The site on the bacterial sulfur carrier protein ThiS posed a mixed chemical problem: an antibody Fv had to cover greasy side chains while accommodating nearby carboxylates and exposed backbone. All structures and outcomes here were computed rather than measured, and real binding may differ.

Target: MNITVNGESKELEESVTVATLMDQLGYTGNIGAVAVNMSFIPSDKYRETVLKEGDEVEILAPVCGG

Starting Fv: VH: QVQLVQSGAEVRKPGASVKVSCKASGDTSSYRAFSWVRQAPGQGLEWMGSILPVNGIAAYAQKFQGRVTITADESTSTAYMELSSLRSEDTAIYYCARSGGYTIVMDSWGKGTLVTVSS VL: DIQMTQSPSTLSASIGDRVTITCRASEGIRNRLAWYQQKPGKAPKLLIYKASSLESGAPSRFSGSGSGTDFTLTISSLQPDDFATYYCQQFSLRSSTFGGGTKLEIK

Co-folded model of the target and the binder:
Amino acid sequence: MNITVNGESKELEESVTVATLMDQLGYTGNIGAVAVNMSFIPSDKYRETVLKEGDEVEILAPVCGG
Amino acid sequence: QVQLVQSGAEVRKPGASVKVSCKASGDTSSYRAFSWVRQAPGQGLEWMGSILPVNGIAAYAQKFQGRVTITADESTSTAYMELSSLRSEDTAIYYCARSGGYTIVMDSWGKGTLVTVSS
Amino acid sequence: DIQMTQSPSTLSASIGDRVTITCRASEGIRNRLAWYQQKPGKAPKLLIYKASSLESGAPSRFSGSGSGTDFTLTISSLQPDDFATYYCQQFSLRSSTFGGGTKLEIK
Repeated sequence: MNITVNGESKELEESVTVATLMDQLGYTGNIGAVAVNMSFIPSDKYRETVLKEGDEVEILAPVCGG
Repeated sequence: QVQLVQSGAEVRKPGASVKVSCKASGDTSSYRAFSWVRQAPGQGLEWMGSILPVNGIAAYAQKFQGRVTITADESTSTAYMELSSLRSEDTAIYYCARSGGYTIVMDSWGKGTLVTVSS
Repeated sequence: DIQMTQSPSTLSASIGDRVTITCRASEGIRNRLAWYQQKPGKAPKLLIYKASSLESGAPSRFSGSGSGTDFTLTISSLQPDDFATYYCQQFSLRSSTFGGGTKLEIK
């Protein structure tokens, strides 16, 4: 299936959750903010939120360094 | 129902810094972002940045990157915006706003804080 | 950053007119667009979110349409309370951009 993440296309396997997506993108733990189709997803809902074809995902995560 | 109370008007000289506060009451969820938007006299709205209180992560408009710092105190439901190296063109009304529960649009706005930068 | 071009910058109209205001994004934003109304000396007020969803409490004469890059705010029959400045906004978790505004004046 195809989704967008921060405006860029990503090809994923079927039935990928938000939790799995965050792990695949290299985000550790629950240290980000995530919206799916403009709806904020609480971190305790990451594992139960299944992504679908055409979903728009936005991720805001901490800036490292500095 | 969210209500946002901003700190009072400020006068500063060029080169100084200013810190404006915004306290939320009513619905104080840590999952609702605070946003800062400014408006110079006779000008349009300009988004400066936003912060999510639950994890303290902020995003900034590129124009203000390096000069603005947005923070939040989850325990008091208060956000802060600090703008450094002030110039006369920073004279504006500074609004705080909060997002709604299902969306990330600004559905609640403070009354604004006038910041005047003059020599 | 995504540029938002709003037109016209000023619009003169009479009570009862049908009014349209347009907003164009420099790249596709799907339906990540909101419309705000601002009266002099007041904070902005949300009217429309997700391009076409009317905010609770906003008058039903306001409607939004469009997707992708081209968006329209329509007032079906202008009322005295509608003379104000209108702003579009692209919104995302990571960034936001306002259009330059449209001042709606009485003719």

Numbering is sequential along each chain. Binder residues are labelled HC (heavy chain) or LC (light chain), and unlabelled residues belong to ThiS. The site's hydrophobic groups included Met38, Phe40 and Leu60, and its acids were Glu56 and Glu58. Each design was compared with the template, the best Fv up to that point.

## Design 1

HC I104E with LC R32M was predicted to be damaging. HC Ile104 had only grazed Met38 and Glu58, while LC Arg32 had lain against Met38 and formed a salt bridge with Glu56. The variant could not be placed reliably. Removing a positive charge and adding a negative one probably suited this acidic patch poorly.

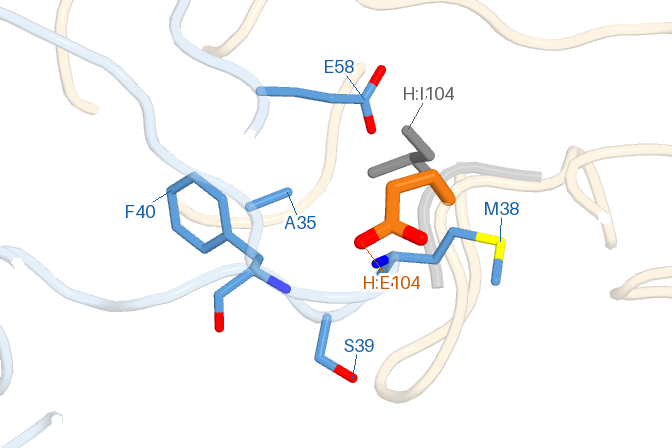
HC I104E, overlaid on the earlier pose near Met38, Phe40 and Glu58, with the old side chain gray, the new one orange and the target blue. Each close-up shows one of several predicted models, with close polar atoms joined by dashes; the description keeps to bonds found in a majority of the models.

## Design 2

HC S30T/G101D was predicted to be advantageous and became the template. Neither position touched ThiS consistently before or after, so the contacts did not explain the gain.

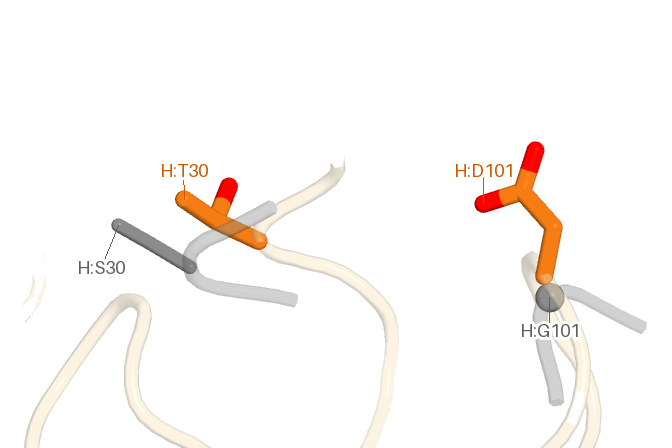
HC S30T/G101D, with no target residue close enough to draw.

## Design 3

Combining HC S99G with LC R30N was expected to be damaging. LC Arg30 had hydrogen-bonded to Thr4 and the Gly54 backbone, whereas the shorter asparagine bonded only to Glu56. HC position 99 lost a faint touch on Phe40, and HC Ile104 let go of Met38 and Phe40. Reduced reach or a looser HC loop may have been responsible.

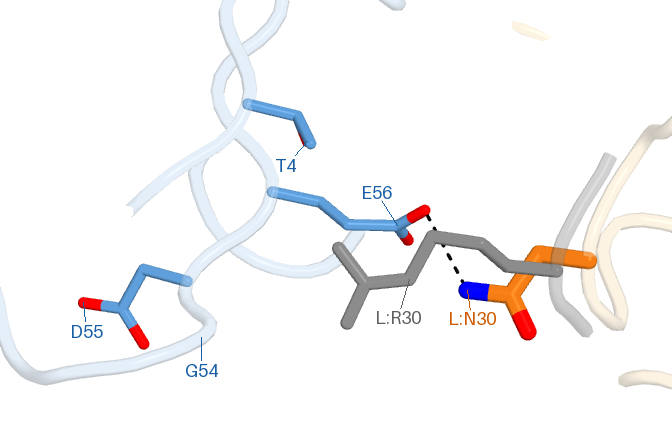
LC R30N beside Thr4, Gly54 and Glu56.

## Design 4

LC K50R/S92N also came out as damaging in the prediction. LC position 50 stayed against Met38, but LC Asn92 lacked the serine's hydrogen bond to Glu58, and LC Leu93 lost Val34. New polar bonds, including a salt bridge from LC Arg94 to Glu58, apparently did not compensate.

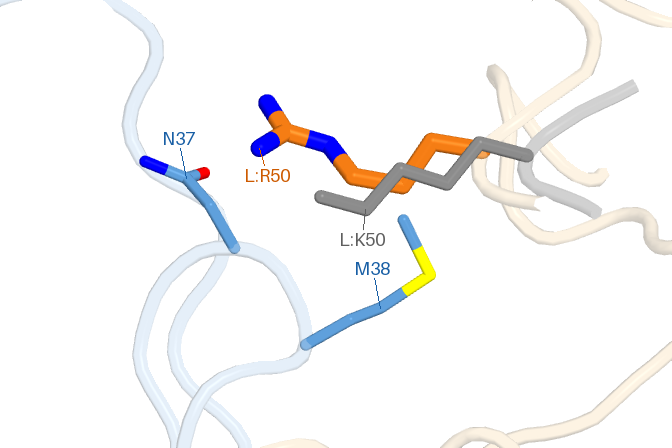
LC K50R beside Asn37 and Met38.

## Design 5

HC A33F/T103P was predicted to be strongly advantageous and was carried forward. HC Phe33 replaced a methyl group with an aromatic ring against Phe40, and HC Pro103 settled onto that residue where threonine had only skimmed it. HC Asn55 gained a hydrogen bond to the Asn30 backbone, HC Ile57 reached Gly32 and LC Asn31 reached Met38, although HC Ile104 lost its contacts. Better enclosure of Phe40 plausibly helped, but neither mutation was tested alone.

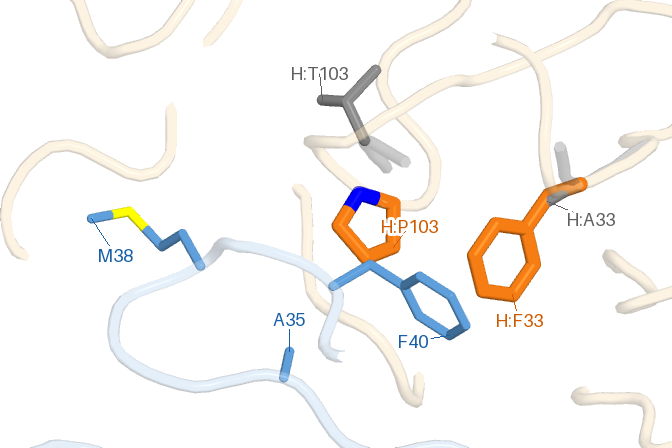
HC A33F/T103P near Ala35, Met38 and Phe40, with the old binder overlaid on the new pose.

## Design 6

For HC Y102N with LC R32Y, the prediction was severely damaging. Both original residues had rested on Met38, and LC Arg32 had also paired with Glu56. No dependable pose emerged, perhaps because asparagine offered Met38 less cover and tyrosine could not form the salt bridge.

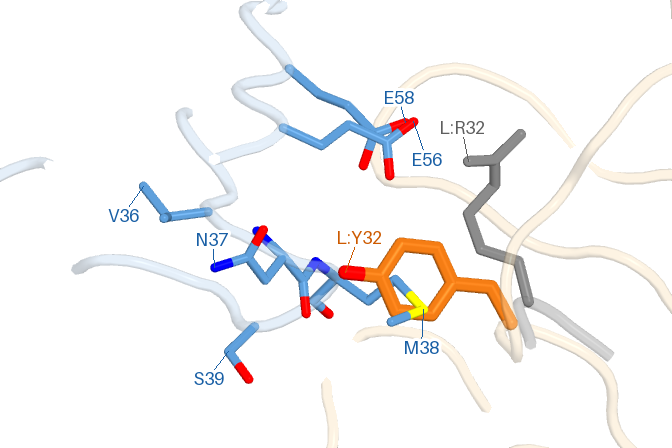
LC R32Y, overlaid on the earlier pose near Met38, Glu56 and Glu58.

## Design 7

HC R32L/A59L was predicted to be highly damaging. HC Leu32 lost the arginine's contact with Phe40. HC Leu59 still met Leu60, but LC Arg94 came away from Ile59 and Leu60, suggesting that the larger side chain crowded its neighbour.

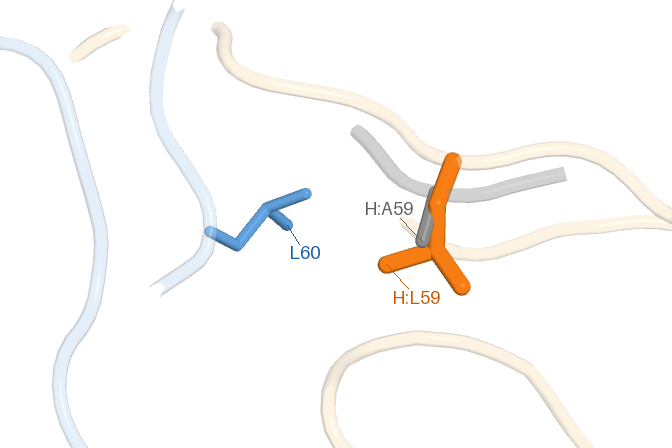
HC A59L beside Leu60.

## Design 8

The computed effect of HC T28I/I104N was advantageous, and this became the template. Neither position held a stable contact with ThiS in either form. HC Tyr102 gained contact with Ser39, so an indirect adjustment of its loop was possible, though the cause remained unclear.

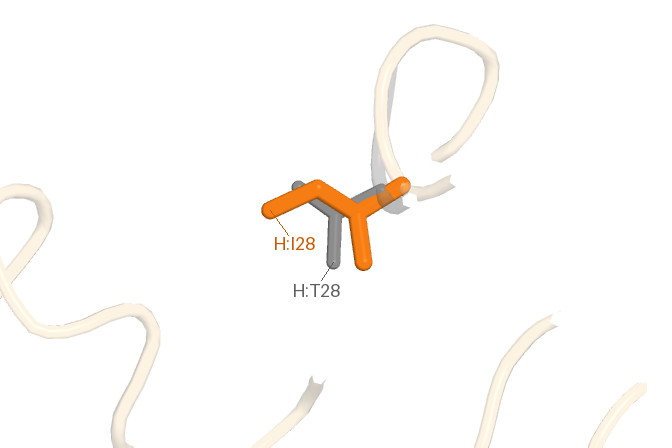
HC T28I, with no target residue close enough to draw.

## Design 9

Pairing HC N55Y with LC L93R was expected to be very damaging. HC Asn55 had hydrogen-bonded to the backbone of Asn30 and Gly32. LC Leu93 had nestled among Ala33, Val34, Ala35, Glu58, Ile59 and Leu60, with a backbone hydrogen bond to Glu58. The variant's placement was uncertain. A charge probably fitted that largely nonpolar surface badly, and tyrosine may have been unable to replace the small amide.

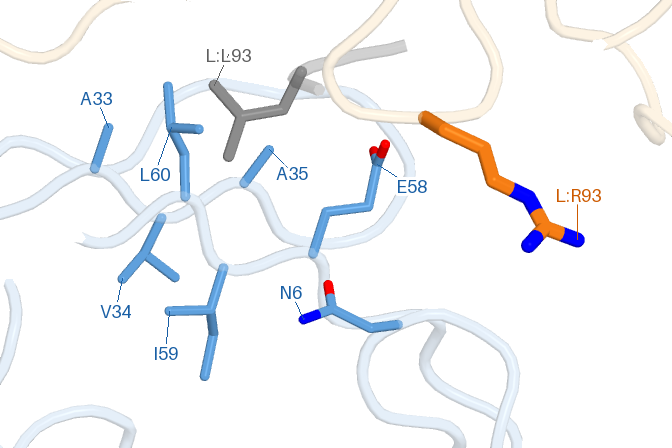
LC L93R, overlaid on the earlier pose near Ala33, Val34, Ala35, Glu58, Ile59 and Leu60.

## Design 10

HC I57T/A59F was predicted to be heavily damaging. HC Ile57 had spanned Gly32, Leu60, Ala61 and Pro62, but threonine merely brushed the last two. HC Phe59 remained on Leu60. The pose shifted, breaking backbone hydrogen bonds from HC Asp101 to Phe40 and the bond from HC Asn55 to Gly32. Lost hydrophobic cover and added bulk may both have contributed.

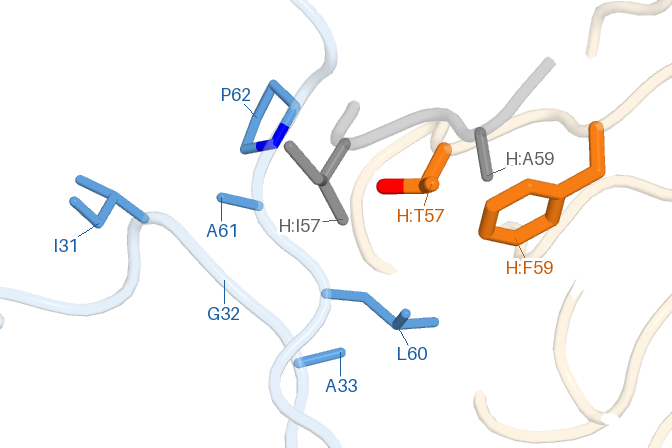
HC I57T/A59F near Gly32, Leu60, Ala61 and Pro62.

## Design 11

With HC F33W and LC L93D, the modelled effect was severely damaging. HC Phe33 had sat against Phe40 and LC Leu93 against the target's strands, but the variant found no trustworthy pose. Aspartate would bring a charge to a greasy surface beside Glu58, and tryptophan may have been too large.

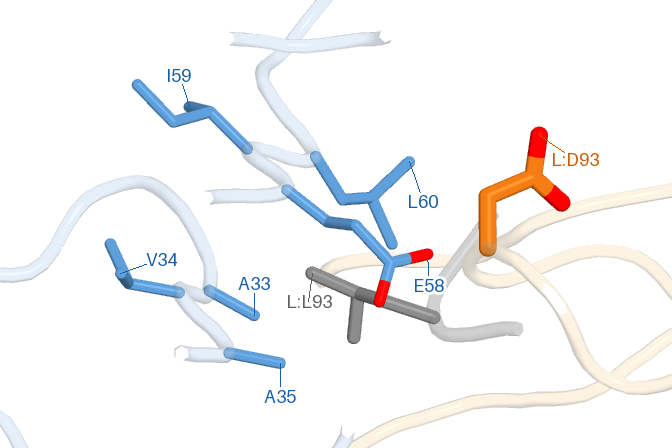
LC L93D, overlaid on the earlier pose near Ala33, Val34, Ala35, Glu58, Ile59 and Leu60.

## Design 12

HC L52T with LC R30N was predicted to be strongly damaging. HC Thr52 scarcely reached Phe40, which leucine had covered, and HC Ile57 lost Ala61. LC Asn30 replaced a salt bridge to Glu56 with a hydrogen bond. Shortening both side chains probably loosened the hydrophobic and charged patches together.

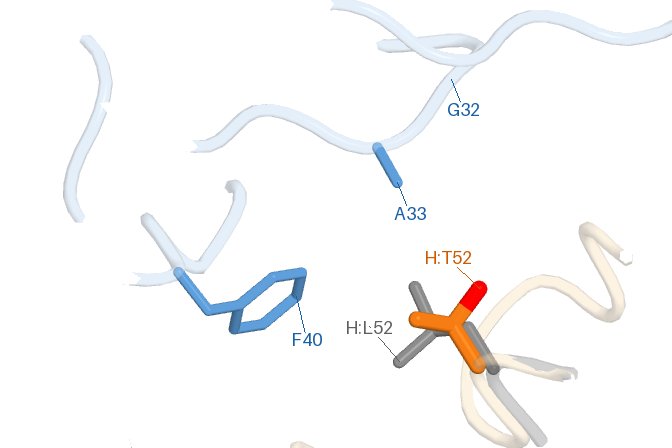
HC L52T near Gly32, Ala33 and Phe40.

## Design 13

The prediction rated HC A59M with LC S92E highly damaging. HC Met59 made weaker contact with Leu60 than alanine had, and LC position 92 traded a light touch on Glu58 for one on Met38. The pose moved, separating HC Arg32 from Phe40 and HC Asn55 and HC Ile57 from Gly32. Crowding or repulsion between acids could have caused this.

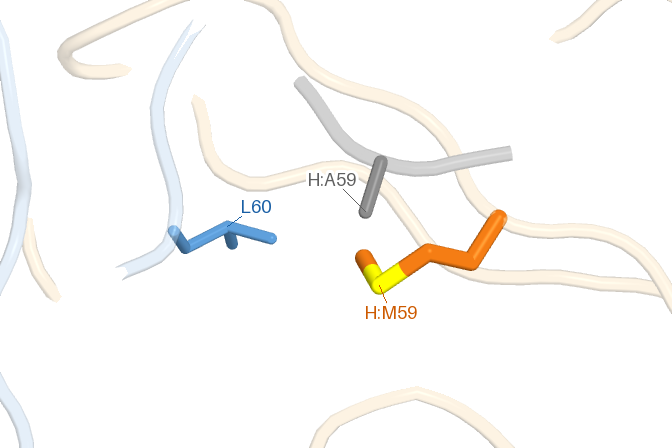
HC A59M beside Leu60.

## Design 14

HC Y102F/P103F was expected to be very damaging. HC Phe102 kept Met38 but lost Ser39, and HC Phe103, despite its size, only grazed Phe40. LC Leu93 also lost Ala35. The tyrosine hydroxyl or the proline's rigidity may have helped to seat the loop.

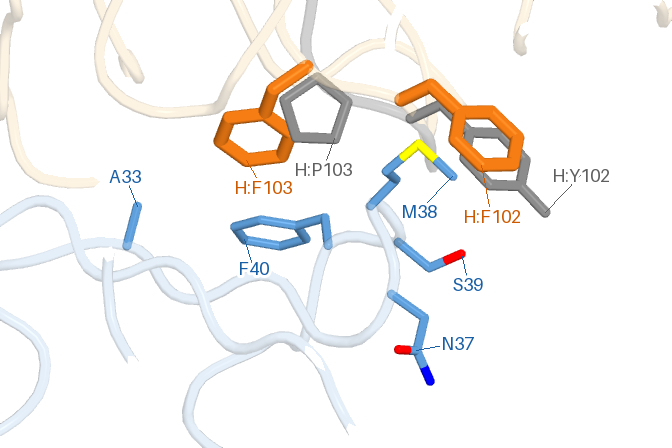
HC Y102F/P103F near Met38, Ser39 and Phe40.

## Design 15

HC F33S/A59I was predicted to be severely damaging. HC Ser33 no longer held Phe40, while HC Ile59 retained contact with Leu60. Losing the ring was a plausible cause, although every enlargement of HC Ala59 had also accompanied a large decline.

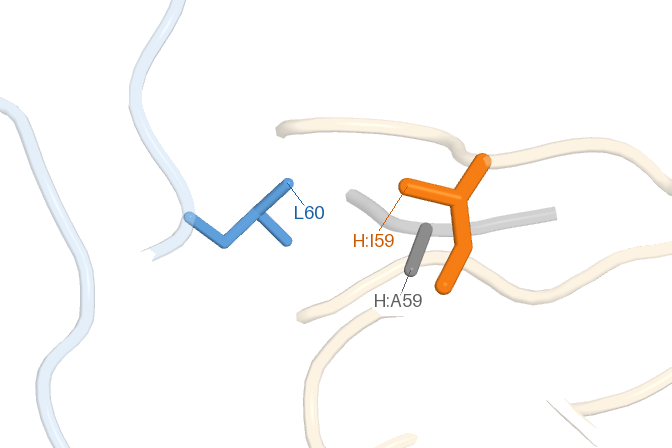
HC A59I beside Leu60.

## Design 16

LC R32K/R94S was predicted to be tolerated, scoring about level with the template, which was retained. LC Lys32 preserved the Met38 contact and Glu56 salt bridge, and also paired with Glu58. LC Ser94 gave up the arginine's contacts with Asn6 and Ile59 and just reached Leu60. Either both changes mattered little or they offset each other.

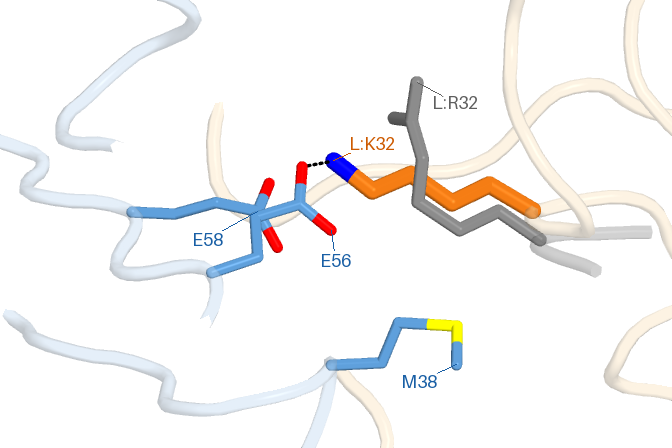
LC R32K beside Met38, Glu56 and Glu58.

## Design 17

The expected effect of HC L52W/Y102L was damaging. HC Trp52 kept Phe40 and extended to Gly32 and Ala33, but HC Ile57 lost Gly32 and LC Arg94 lost Leu60. HC Leu102 held Met38 without Ser39. The larger ring may have displaced existing contacts as it made new ones.

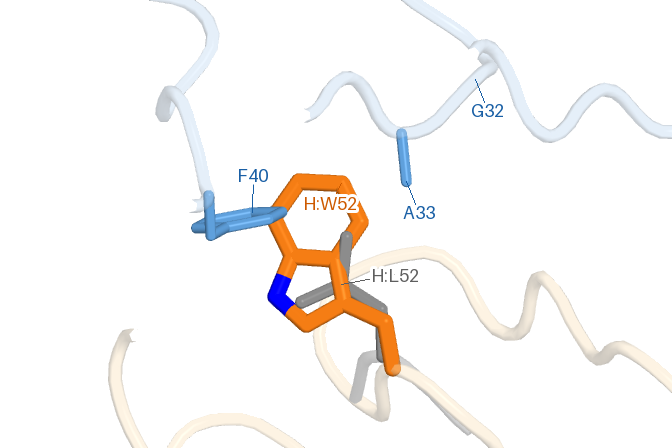
HC L52W near Gly32, Ala33 and Phe40.

## What the predictions favored

Design 8 was best overall, with a confidently modelled interface and a large predicted advantage over the start. It carried HC T28I/S30T/A33F/G101D/T103P/I104N and an unchanged LC.

Final Fv: VH: QVQLVQSGAEVRKPGASVKVSCKASGDISTYRFFSWVRQAPGQGLEWMGSILPVNGIAAYAQKFQGRVTITADESTSTAYMELSSLRSEDTAIYYCARSGDYPNVMDSWGKGTLVTVSS VL: DIQMTQSPSTLSASIGDRVTITCRASEGIRNRLAWYQQKPGKAPKLLIYKASSLESGAPSRFSGSGSGTDFTLTISSLQPDDFATYYCQQFSLRSSTFGGGTKLEIK

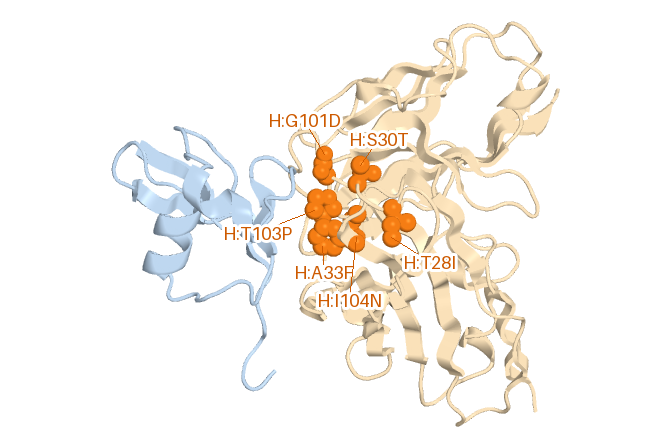
The final complex, with ThiS pale blue, the Fv pale orange and the side chains that differ from the start as orange spheres.

Because mutations came in pairs, preferences at single positions remained inferences. The predictions favored enclosing Phe40 with aromatic HC Phe33, rigid HC Pro103, HC Leu52 and the long HC Arg32. They favored hydrophobic LC Leu93 on the strands and HC Ile57 across Leu60 to Pro62, with a small alanine at HC position 59. Met38 was covered by HC Tyr102 and by LC Asn31, Arg32, Lys50 and Phe91.

Glu56 appeared to want long cations: arginine at LC position 30, and arginine or lysine at LC position 32. The amide of HC Asn55 suited the exposed backbone of Asn30 and Gly32. The changes to avoid, on these predictions, were charge at LC position 93, bulk at HC position 59, replacement of HC Tyr102, smaller polar residues against Phe40, and loss of positive charge beside Glu56.